Client: The target is an HTH dtxR-type domain-containing protein from Collinsella: MALRESGEDYLESIYVLSQRQGIVRSIDVAEYLGVTKASVSKAMATLENNGYVEMGKRDVHLTERGLEVARQMWERHCFFVGLLEDAGVSAEVASQEGCHMEHCLSEESFEKLRAMLGRDGASAPIMTD

The starting antibody Fv is: VH: QVQLVQSGAEVKKPGSSVKVSCKASGGNFIGASTHWVRQAPGQGLEWIGRILPILDTVNYNQKFKGRATITADKSTSTAYMELSSLRSEDTAVYYCARIKGLGGRLFEYWGQGTLVTVSS VL: QIQLTQSPSSLSASVGDRVTITCSASSSVYGMYWYQQKPGKAPKAWIYYTSFLQSGVPSRFSGSGSGTDYTLTISSLQPEDFATYYCQQGQNNIFTFGGGTKVEIK

Computed backbone of the complex, before any changes:
């Protein structure tokens, strides 16, 4: 539990940006998240000290540890957005609220919730009326 | 293990309607969405629409709105797709497909397909 | 509705080649899903959430992208990879498929 929610957002943003453009710079992260370059600089230093990123001369890279967290956050993002849309929430709202929801659960709680809701043939939480 | 079994092939005249069934066994029919996807000979995949029985929500590809009707019978775990005002370009294999549970967008289970031929 | 444009529509490549298939969305989507279809068979789920491989999919396959531009890559083409590949999105519970990319082995 070395990461806080903002650290998870930074790792996820680096992951998403690397999917688009390959090389990710701190300014790209600042623009993507809508935060200041100073905030990004502080976050990158903390994430590097904790082994989640490696800072190059002009770019940032996820370590294996950082990539694992980023992929987990992306999986949660996709799951919660889809769940909210299934409930009838608009795409815009589902995206924004899904981003918040992805941070609310421990990994154990998320896996148990996903297994229950995405389970094939298992008890569904809302089968009965 | 989810299995989706569709009704048999049909030959239809232009202007008529067809109703294809998709019976699910295993899995959570009520809490999972059932989708209809067609593929004309030599062509790509085309999504028609879906139903989520637990919420009674239905969504359609706008191309088929007004012609396609998707329903479900919860007591028999069977989904139906009816396409009206048939034309020759509606000749296709019609698949039902299932997204596993809630929250996903991946078609993990597919029926065997139903060939619908529209000819005079 | 969000249209998906796949490129190329078909390609021929040799065993061992790196193959890249692109899928462009008419507006931003949360993620992309990919299917492999062989002649006479229903499509098979292949890649979900843009980059996650379905169980049993060989590691030579990868997916990437965000926003409007997505790719499926086969790092070293094998004979069993002959198939048509489709991208798909399902944002707001309105689903669309790309037109497909037929991969042929030389």
């Amino acid at each position: 539990m070395a990461l806080r929610e903002s650290g998870e957002d930074y790792l996820e943003s680096i992951y998403v940006l690397s999917q688009r453009q390959g090389i990710v710079r701190s300014i790209d992260v600042a623009e993507y998240l809508g935060v200041t370059k100073a905030s990004v600089s502080k976050a990158m230093a903390t994430l590097e000290n904790n082994g989640y990123v490696e800072m190059g001369k002009r770019d940032v890279h996820l370590t294996e540890r950082g990539l694992e967290v980023a992929r987990q956050m992306w999986e949660r993002h996709c799951f919660f957005v889809g769940l909210l849309e299934d409930a009838g929430v608009s795409a815009e709202v589902a995206s924004q609220e899904g981003c918040h929801m992805e941070h609310c659960l421990s990994e154990e709680s998320f896996e148990k919730l996903r297994a229950m809701l995405g389970r094939d043939g298992a008890s569904a939480p809302i089968m009965t009326d | 293990q989810v299995q989706l079994v569709q009704s048999g092939a049909e030959v239809k005249k232009p202007g008529s309607s067809v109703k294809v069934s998709c019976k699910a066994s295993g899995g959570n029919f009520i809490g999972a969405s059932t989708h209809w996807v067609r593929q004309a000979p030599g062509q790509g995949l085309e999504w028609i629409g879906r139903i989520l029985p637990i919420l009674d929500t239905v969504n359609y590809n706008q191309k088929f709105k007004g012609r396609a009707t998707i329903t479900a019978d919860k007591s028999t775990s069977t989904a139906y797709m009816e396409l009206s005002s048939l034309r020759s370009e509606d000749t296709a294999v019609y698949y039902c497909a299932r997204i596993k549970g809630l929250g996903g967008r991946l078609f993990e289970y597919w029926g065997q397909g139903t060939l619908v031929t529209v000819s005079s | 509705q969000i249209q998906l444009t796949q490129s190329p529509s078909s390609l021929s490549a040799s065993v061992g080649d790196r193959v890249t298939i692109t899928c462009s969305a008419s507006s931003s989507v949360y993620g992309m899903y990919w299917y492999q279809q062989k002649p006479g068979k229903a499509p098979k789920a292949w890649i979900y959430y843009t980059s996650f491989l379905q169980s049993g999919v060989p590691s030579r396959f990868s997916g990437s992208g965000s926003g409007t531009d997505y790719t499926l890559t086969i790092s070293s083409l094998q004979p069993e990879d002959f198939a048509t590949y489709y991208c798909q999105q399902g944002q707001n519970n309105i689903f669309t498929f790309g037109g497909g990319t037929k991969v042929e082995i030389k």

Consultant: All structures and outcomes here are computed predictions, and real binding may differ.

Client: Numbering each chain sequentially, with H: for heavy, L: for light and no prefix for the target, what about glycine in place of H:Asn28 and valine in place of L:Tyr49?

Consultant: Predicted affinity is about level, so the starting design remains the parent, our running best. H:Asn28 and its replacement only graze the target. Valine keeps tyrosine's packing against Glu75 and Cys78 but loses the backbone hydrogen bond to Trp74. L:Tyr30 picks up such a bond, perhaps compensating.

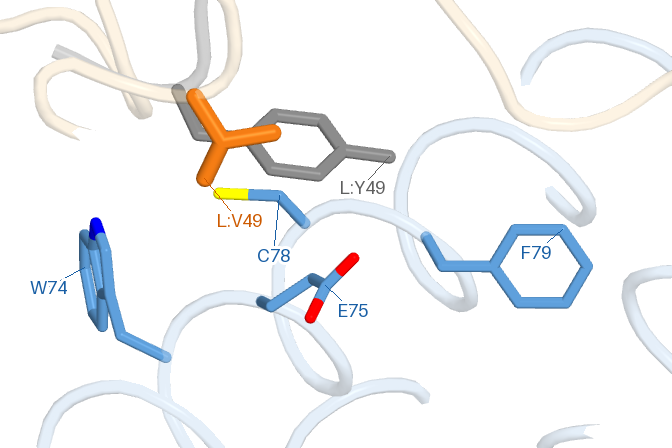
Valine in place of L:Tyr49 near Trp74, Glu75 and Cys78, with the old side chain gray, the new orange and the target blue. In every panel, a dashed line is a polar contact in that particular model; some don't hold up in repeat predictions, and the text doesn't count them.

Client: Leucine in place of L:Gly90?

Consultant: That is a large predicted loss. This CDR-L3 glycine lies just within reach of Glu85, and the variant cannot be placed reliably. There may be too little room for leucine.

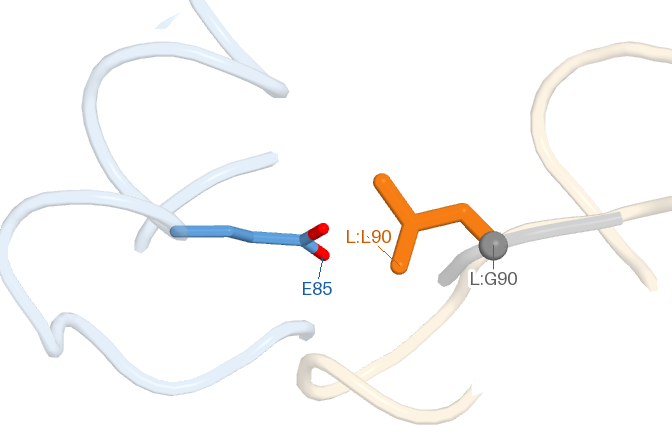
Leucine in place of L:Gly90, overlaid on the parent's pose near Glu85.

Client: Tyrosine in place of H:Arg105?

Consultant: Predicted affinity falls sharply. The CDR-H3 arginine forms salt bridges with Glu85 and Asp86, rests on Gly82 and hydrogen-bonds to its backbone. Tyrosine yields no dependable binding mode, plausibly because a neutral ring cannot replace that charge pairing.

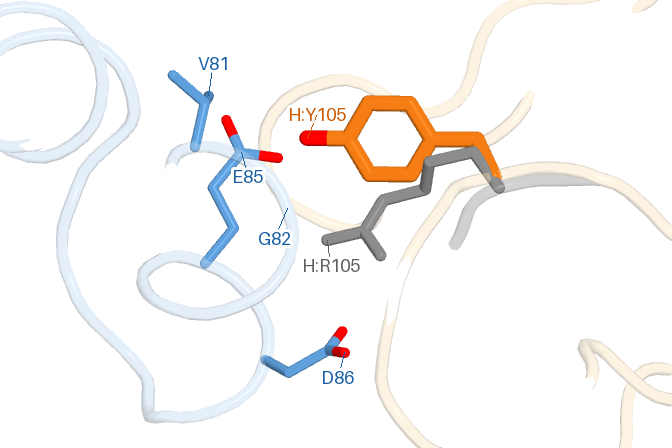
Tyrosine in place of H:Arg105, overlaid on the parent's pose near Gly82, Glu85 and Asp86.

Client: Threonine in place of H:Gly31, with glutamate in place of H:Lys100?

Consultant: This variant comes out far ahead in the prediction and becomes the parent. Where glycine had no steady contact, threonine in CDR-H1 packs against Leu117, as H:Leu102 now does too. Lysine lay against Asp120, while glutamate only brushes Gly118 and Arg119. Better burial of Leu117 may help, as may negative charge near Arg119, but the swaps cannot be credited separately.

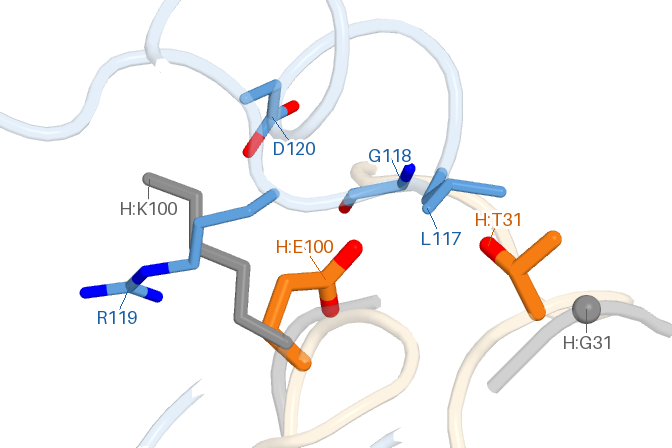
Threonine in place of H:Gly31 and glutamate in place of H:Lys100, near Leu117 through Asp120.

Client: Glutamine in place of H:Gly104?

Consultant: It outperforms the parent in silico and is carried forward. Glycine had no stable partner, and glutamine merely skims Phe79 and Arg114, so the contacts leave the gain unexplained.

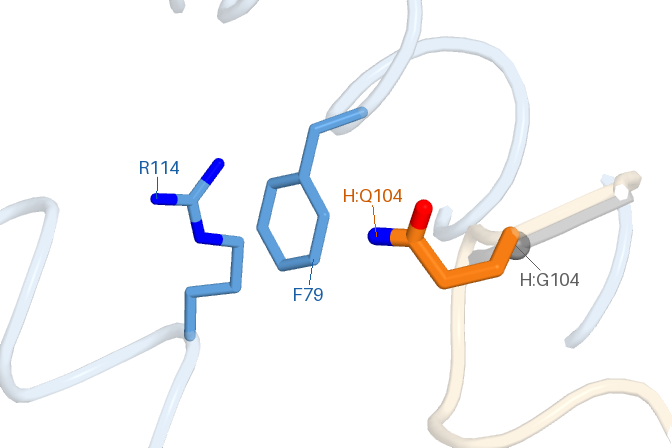
Glutamine in place of H:Gly104, near Phe79 and Arg114.

Client: Arginine in place of H:Asn28 and phenylalanine in place of L:Thr50?

Consultant: The pair is predicted to bind more weakly. Unlike asparagine, arginine bonds to the backbones of Ala115 and Met116 and lies against Gly118 and Ile126. Phenylalanine presses on Trp74, which threonine hardly reached. These added contacts do not explain the loss.

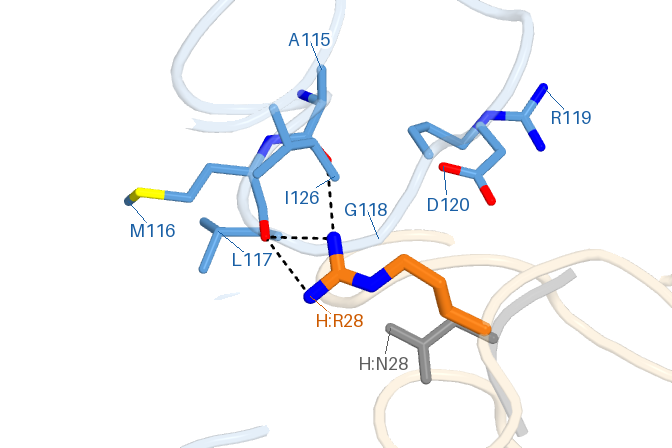
Arginine in place of H:Asn28, near Ala115, Met116, Gly118 and Ile126.

Client: How does histidine in place of L:Gly90 fare?

Consultant: It comes out behind in the prediction. Contact with Glu85 stays marginal, while hydrogen bonds from L:Tyr49 to Trp74 and L:Ser51 to Tyr15 disappear. As with leucine, bulk here may disturb how the light chain sits.

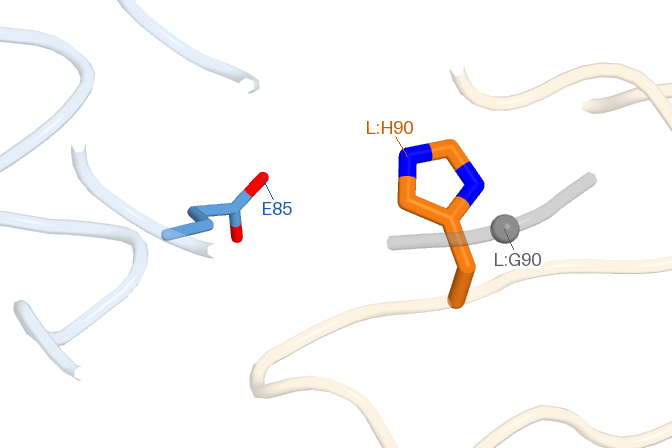
Histidine in place of L:Gly90, near Glu85.

Client: Phenylalanine in place of H:Leu102, plus arginine in place of H:Gln104?

Consultant: Predicted affinity falls steeply. Phenylalanine preserves leucine's contacts with Leu83 and Leu117 and adds Asp86. Arginine, replacing a lightly engaged glutamine, sits against the equally positive Arg119. Repulsion is a plausible cause, though the larger ring could contribute.

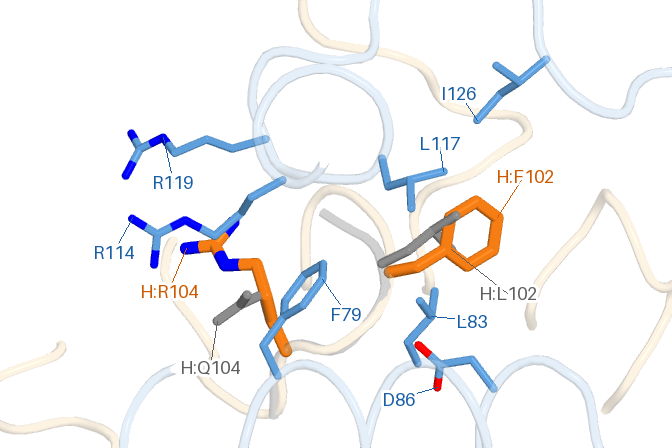
Phenylalanine in place of H:Leu102 and arginine in place of H:Gln104, near Leu83, Leu117 and Arg119.

Client: Arginine in place of H:Glu100 and threonine in place of L:Tyr49?

Consultant: They underperform badly in silico. Arginine, like glutamate, only grazes Gly118. Threonine keeps Cys78 but gives up Glu75 and the bond to Trp74, and the antibody shifts on the target. Since valine was tolerated at L:49, positive charge near Arg119 is a suspect, though neither swap is isolated.

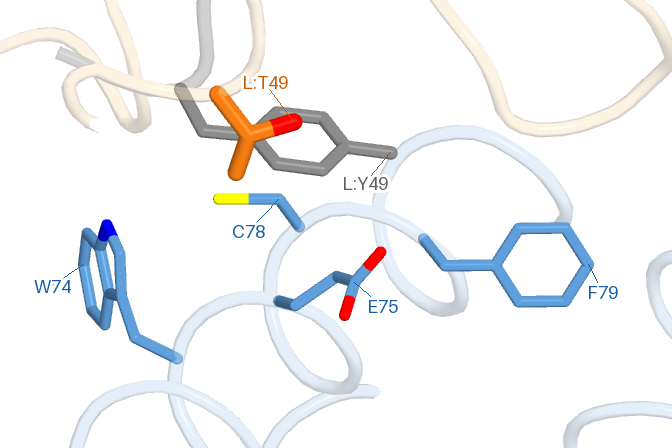
Threonine in place of L:Tyr49, near Trp74, Glu75 and Cys78.

Client: Threonine in place of H:Pro53 with serine in place of H:Gly103?

Consultant: The result is a predicted loss. H:53 has no steady contact either way. Serine retains glycine's backbone bond to Asp86 and adds contacts with Phe79, Gly82 and Leu83, but the antibody moves, and H:Arg105 and L:Tyr49 lose contacts. Even a small side chain may act as a wedge here, though removing the proline could also matter.

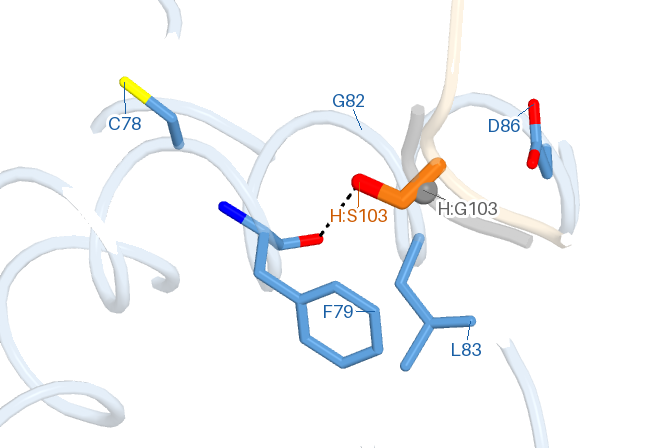
Serine in place of H:Gly103, near Phe79, Gly82, Leu83 and Asp86.

Client: Valine in place of H:Ile30 and arginine in place of L:Tyr30?

Consultant: Weaker binding is predicted. Neither residue at H:30 engages the target steadily. Arginine keeps tyrosine's packing against Val81 and adds a salt bridge to Glu85, while L:Gln91 loses Ala91. The contacts offer no clear reason for the decline.

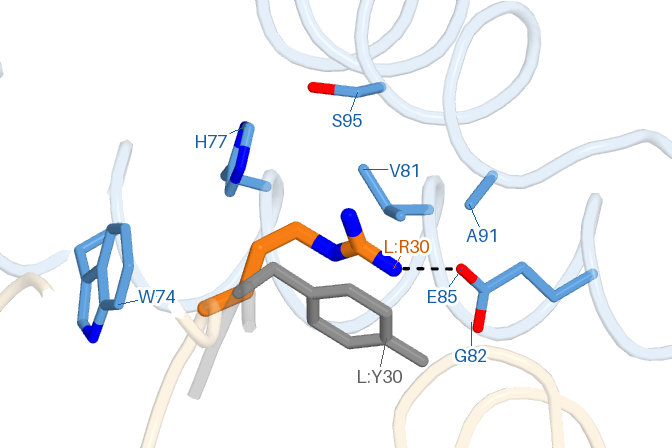
Arginine in place of L:Tyr30, near Val81, Glu85 and Ala91.

Client: Lysine in place of H:Arg50 and asparagine in place of H:Gly101?

Consultant: This variant lands far behind in the prediction. Arginine only brushed Asp86, and glycine Leu117 and Gly118, yet the new complex is too uncertain to interpret. Either original residue might support the shape of CDR-H3.

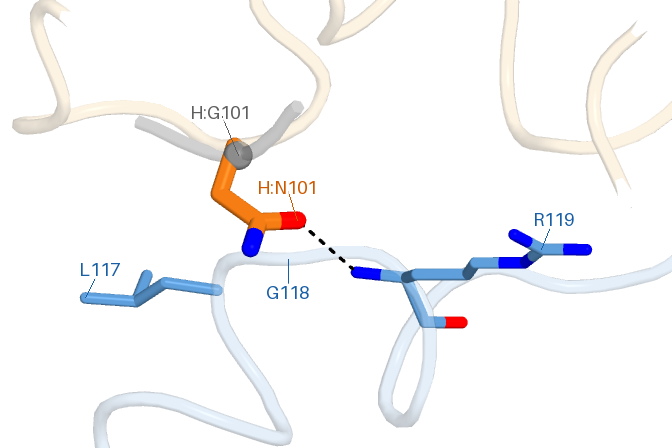
Asparagine in place of H:Gly101, near Leu117, Gly118 and Arg119.

Client: Valine in place of L:Gly31 and tyrosine in place of L:Ser51?

Consultant: Predicted affinity rises, and this becomes the parent. Valine reaches Cys78, where glycine had no steady contact. Tyrosine trades serine's hydrogen bond to Tyr15 for packing against Tyr15, Gln19 and Trp74, and L:Asn93 gains a bond to the Glu85 backbone. Covering more of this largely nonpolar helical surface probably helps, though each swap's share is unknown.

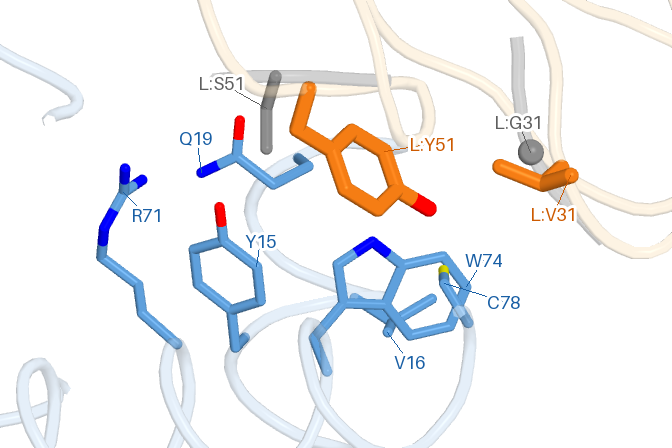
Valine in place of L:Gly31 and tyrosine in place of L:Ser51, near Tyr15, Gln19, Trp74 and Cys78.

Client: Aspartate in place of H:Glu100 and asparagine in place of H:Glu108?

Consultant: Together they underperform in silico. Either acid at H:100 makes only glancing contact. H:Glu108, however, formed a salt bridge with Arg119, and neutral asparagine holds nothing, which may account for the loss.

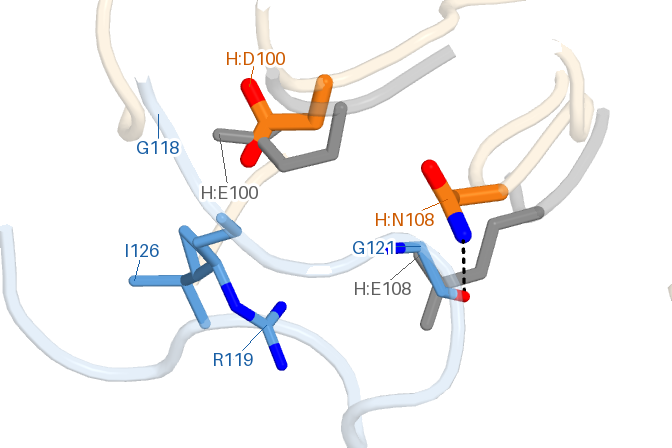
Aspartate in place of H:Glu100 and asparagine in place of H:Glu108, near Gly118 and Arg119.

Client: Arginine in place of L:Tyr48 and serine in place of L:Tyr49?

Consultant: Predicted affinity falls. Arginine loses the framework tyrosine's faint contact with Ser123 and Ala124. Serine keeps the backbone bond to Trp74 but not the packing against Glu75 and Cys78. The tolerated valine did the reverse, hinting that packing matters more at L:49.

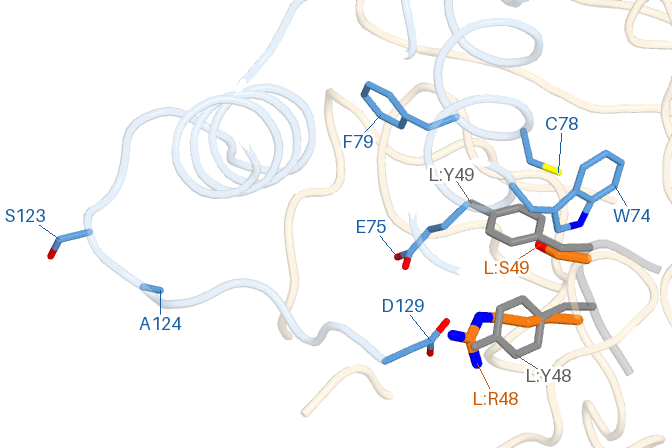
Arginine in place of L:Tyr48 and serine in place of L:Tyr49, near Trp74, Glu75, Cys78 and Ser123.

Client: Leucine in place of L:Tyr48 and glutamine in place of L:Phe52?

Consultant: That variant is predicted to bind more weakly. Leucine drops the light touch on Ser123 and Ala124, and glutamine loses phenylalanine's packing against Arg71 and Trp74. A flat ring probably suits those side chains better, although both variants lacking L:Tyr48 decline, so that swap may count too.

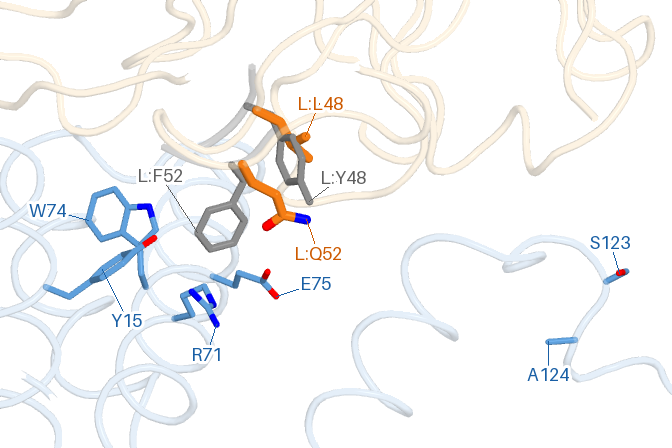
Leucine in place of L:Tyr48 and glutamine in place of L:Phe52, near Arg71, Trp74, Ser123 and Ala124.

Client: Which design is best overall?

Consultant: The parent carrying H:Thr31, H:Glu100, H:Gln104, L:Val31 and L:Tyr51, which is predicted to bind far more tightly than the start: VH: QVQLVQSGAEVKKPGSSVKVSCKASGGNFITASTHWVRQAPGQGLEWIGRILPILDTVNYNQKFKGRATITADKSTSTAYMELSSLRSEDTAVYYCARIEGLGQRLFEYWGQGTLVTVSS VL: QIQLTQSPSSLSASVGDRVTITCSASSSVYVMYWYQQKPGKAPKAWIYYTYFLQSGVPSRFSGSGSGTDYTLTISSLQPEDFATYYCQQGQNNIFTFGGGTKVEIK

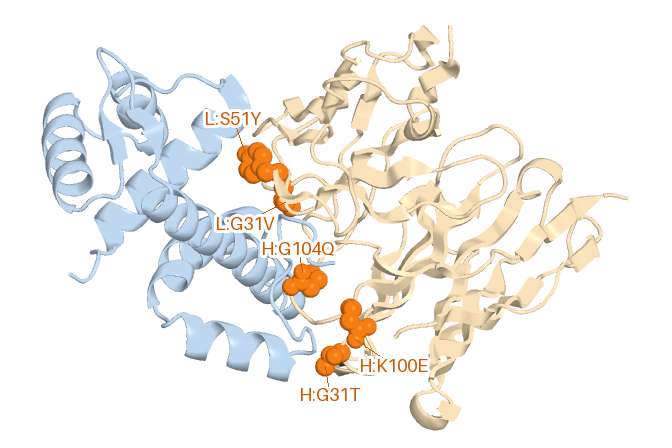
The final complex, with the target pale blue, the antibody pale orange and the side chains that differ from the start as orange spheres.

Client: What does this target want from a binder?

Consultant: The predictions favor matched charges in CDR-H3: arginine at H:105 for Glu85 and Asp86, and glutamates at H:108 and H:100 toward Arg119, with neutral glutamine at H:104. They also favor covering Leu117 with H:Thr31 and H:Leu102. On the light chain, they prefer aromatic or nonpolar side chains at L:31, L:49, L:51 and L:52, spread over Tyr15, Trp74 and Cys78.

They disfavor bulk at L:Gly90 and tyrosine at H:105. Less certainly, because those swaps come in pairs, they argue against positive charge near Arg119, replacing H:Gly101 or H:Gly103, and giving up the rings at L:30, L:48 or L:52. Added contacts alone do not ensure a predicted gain.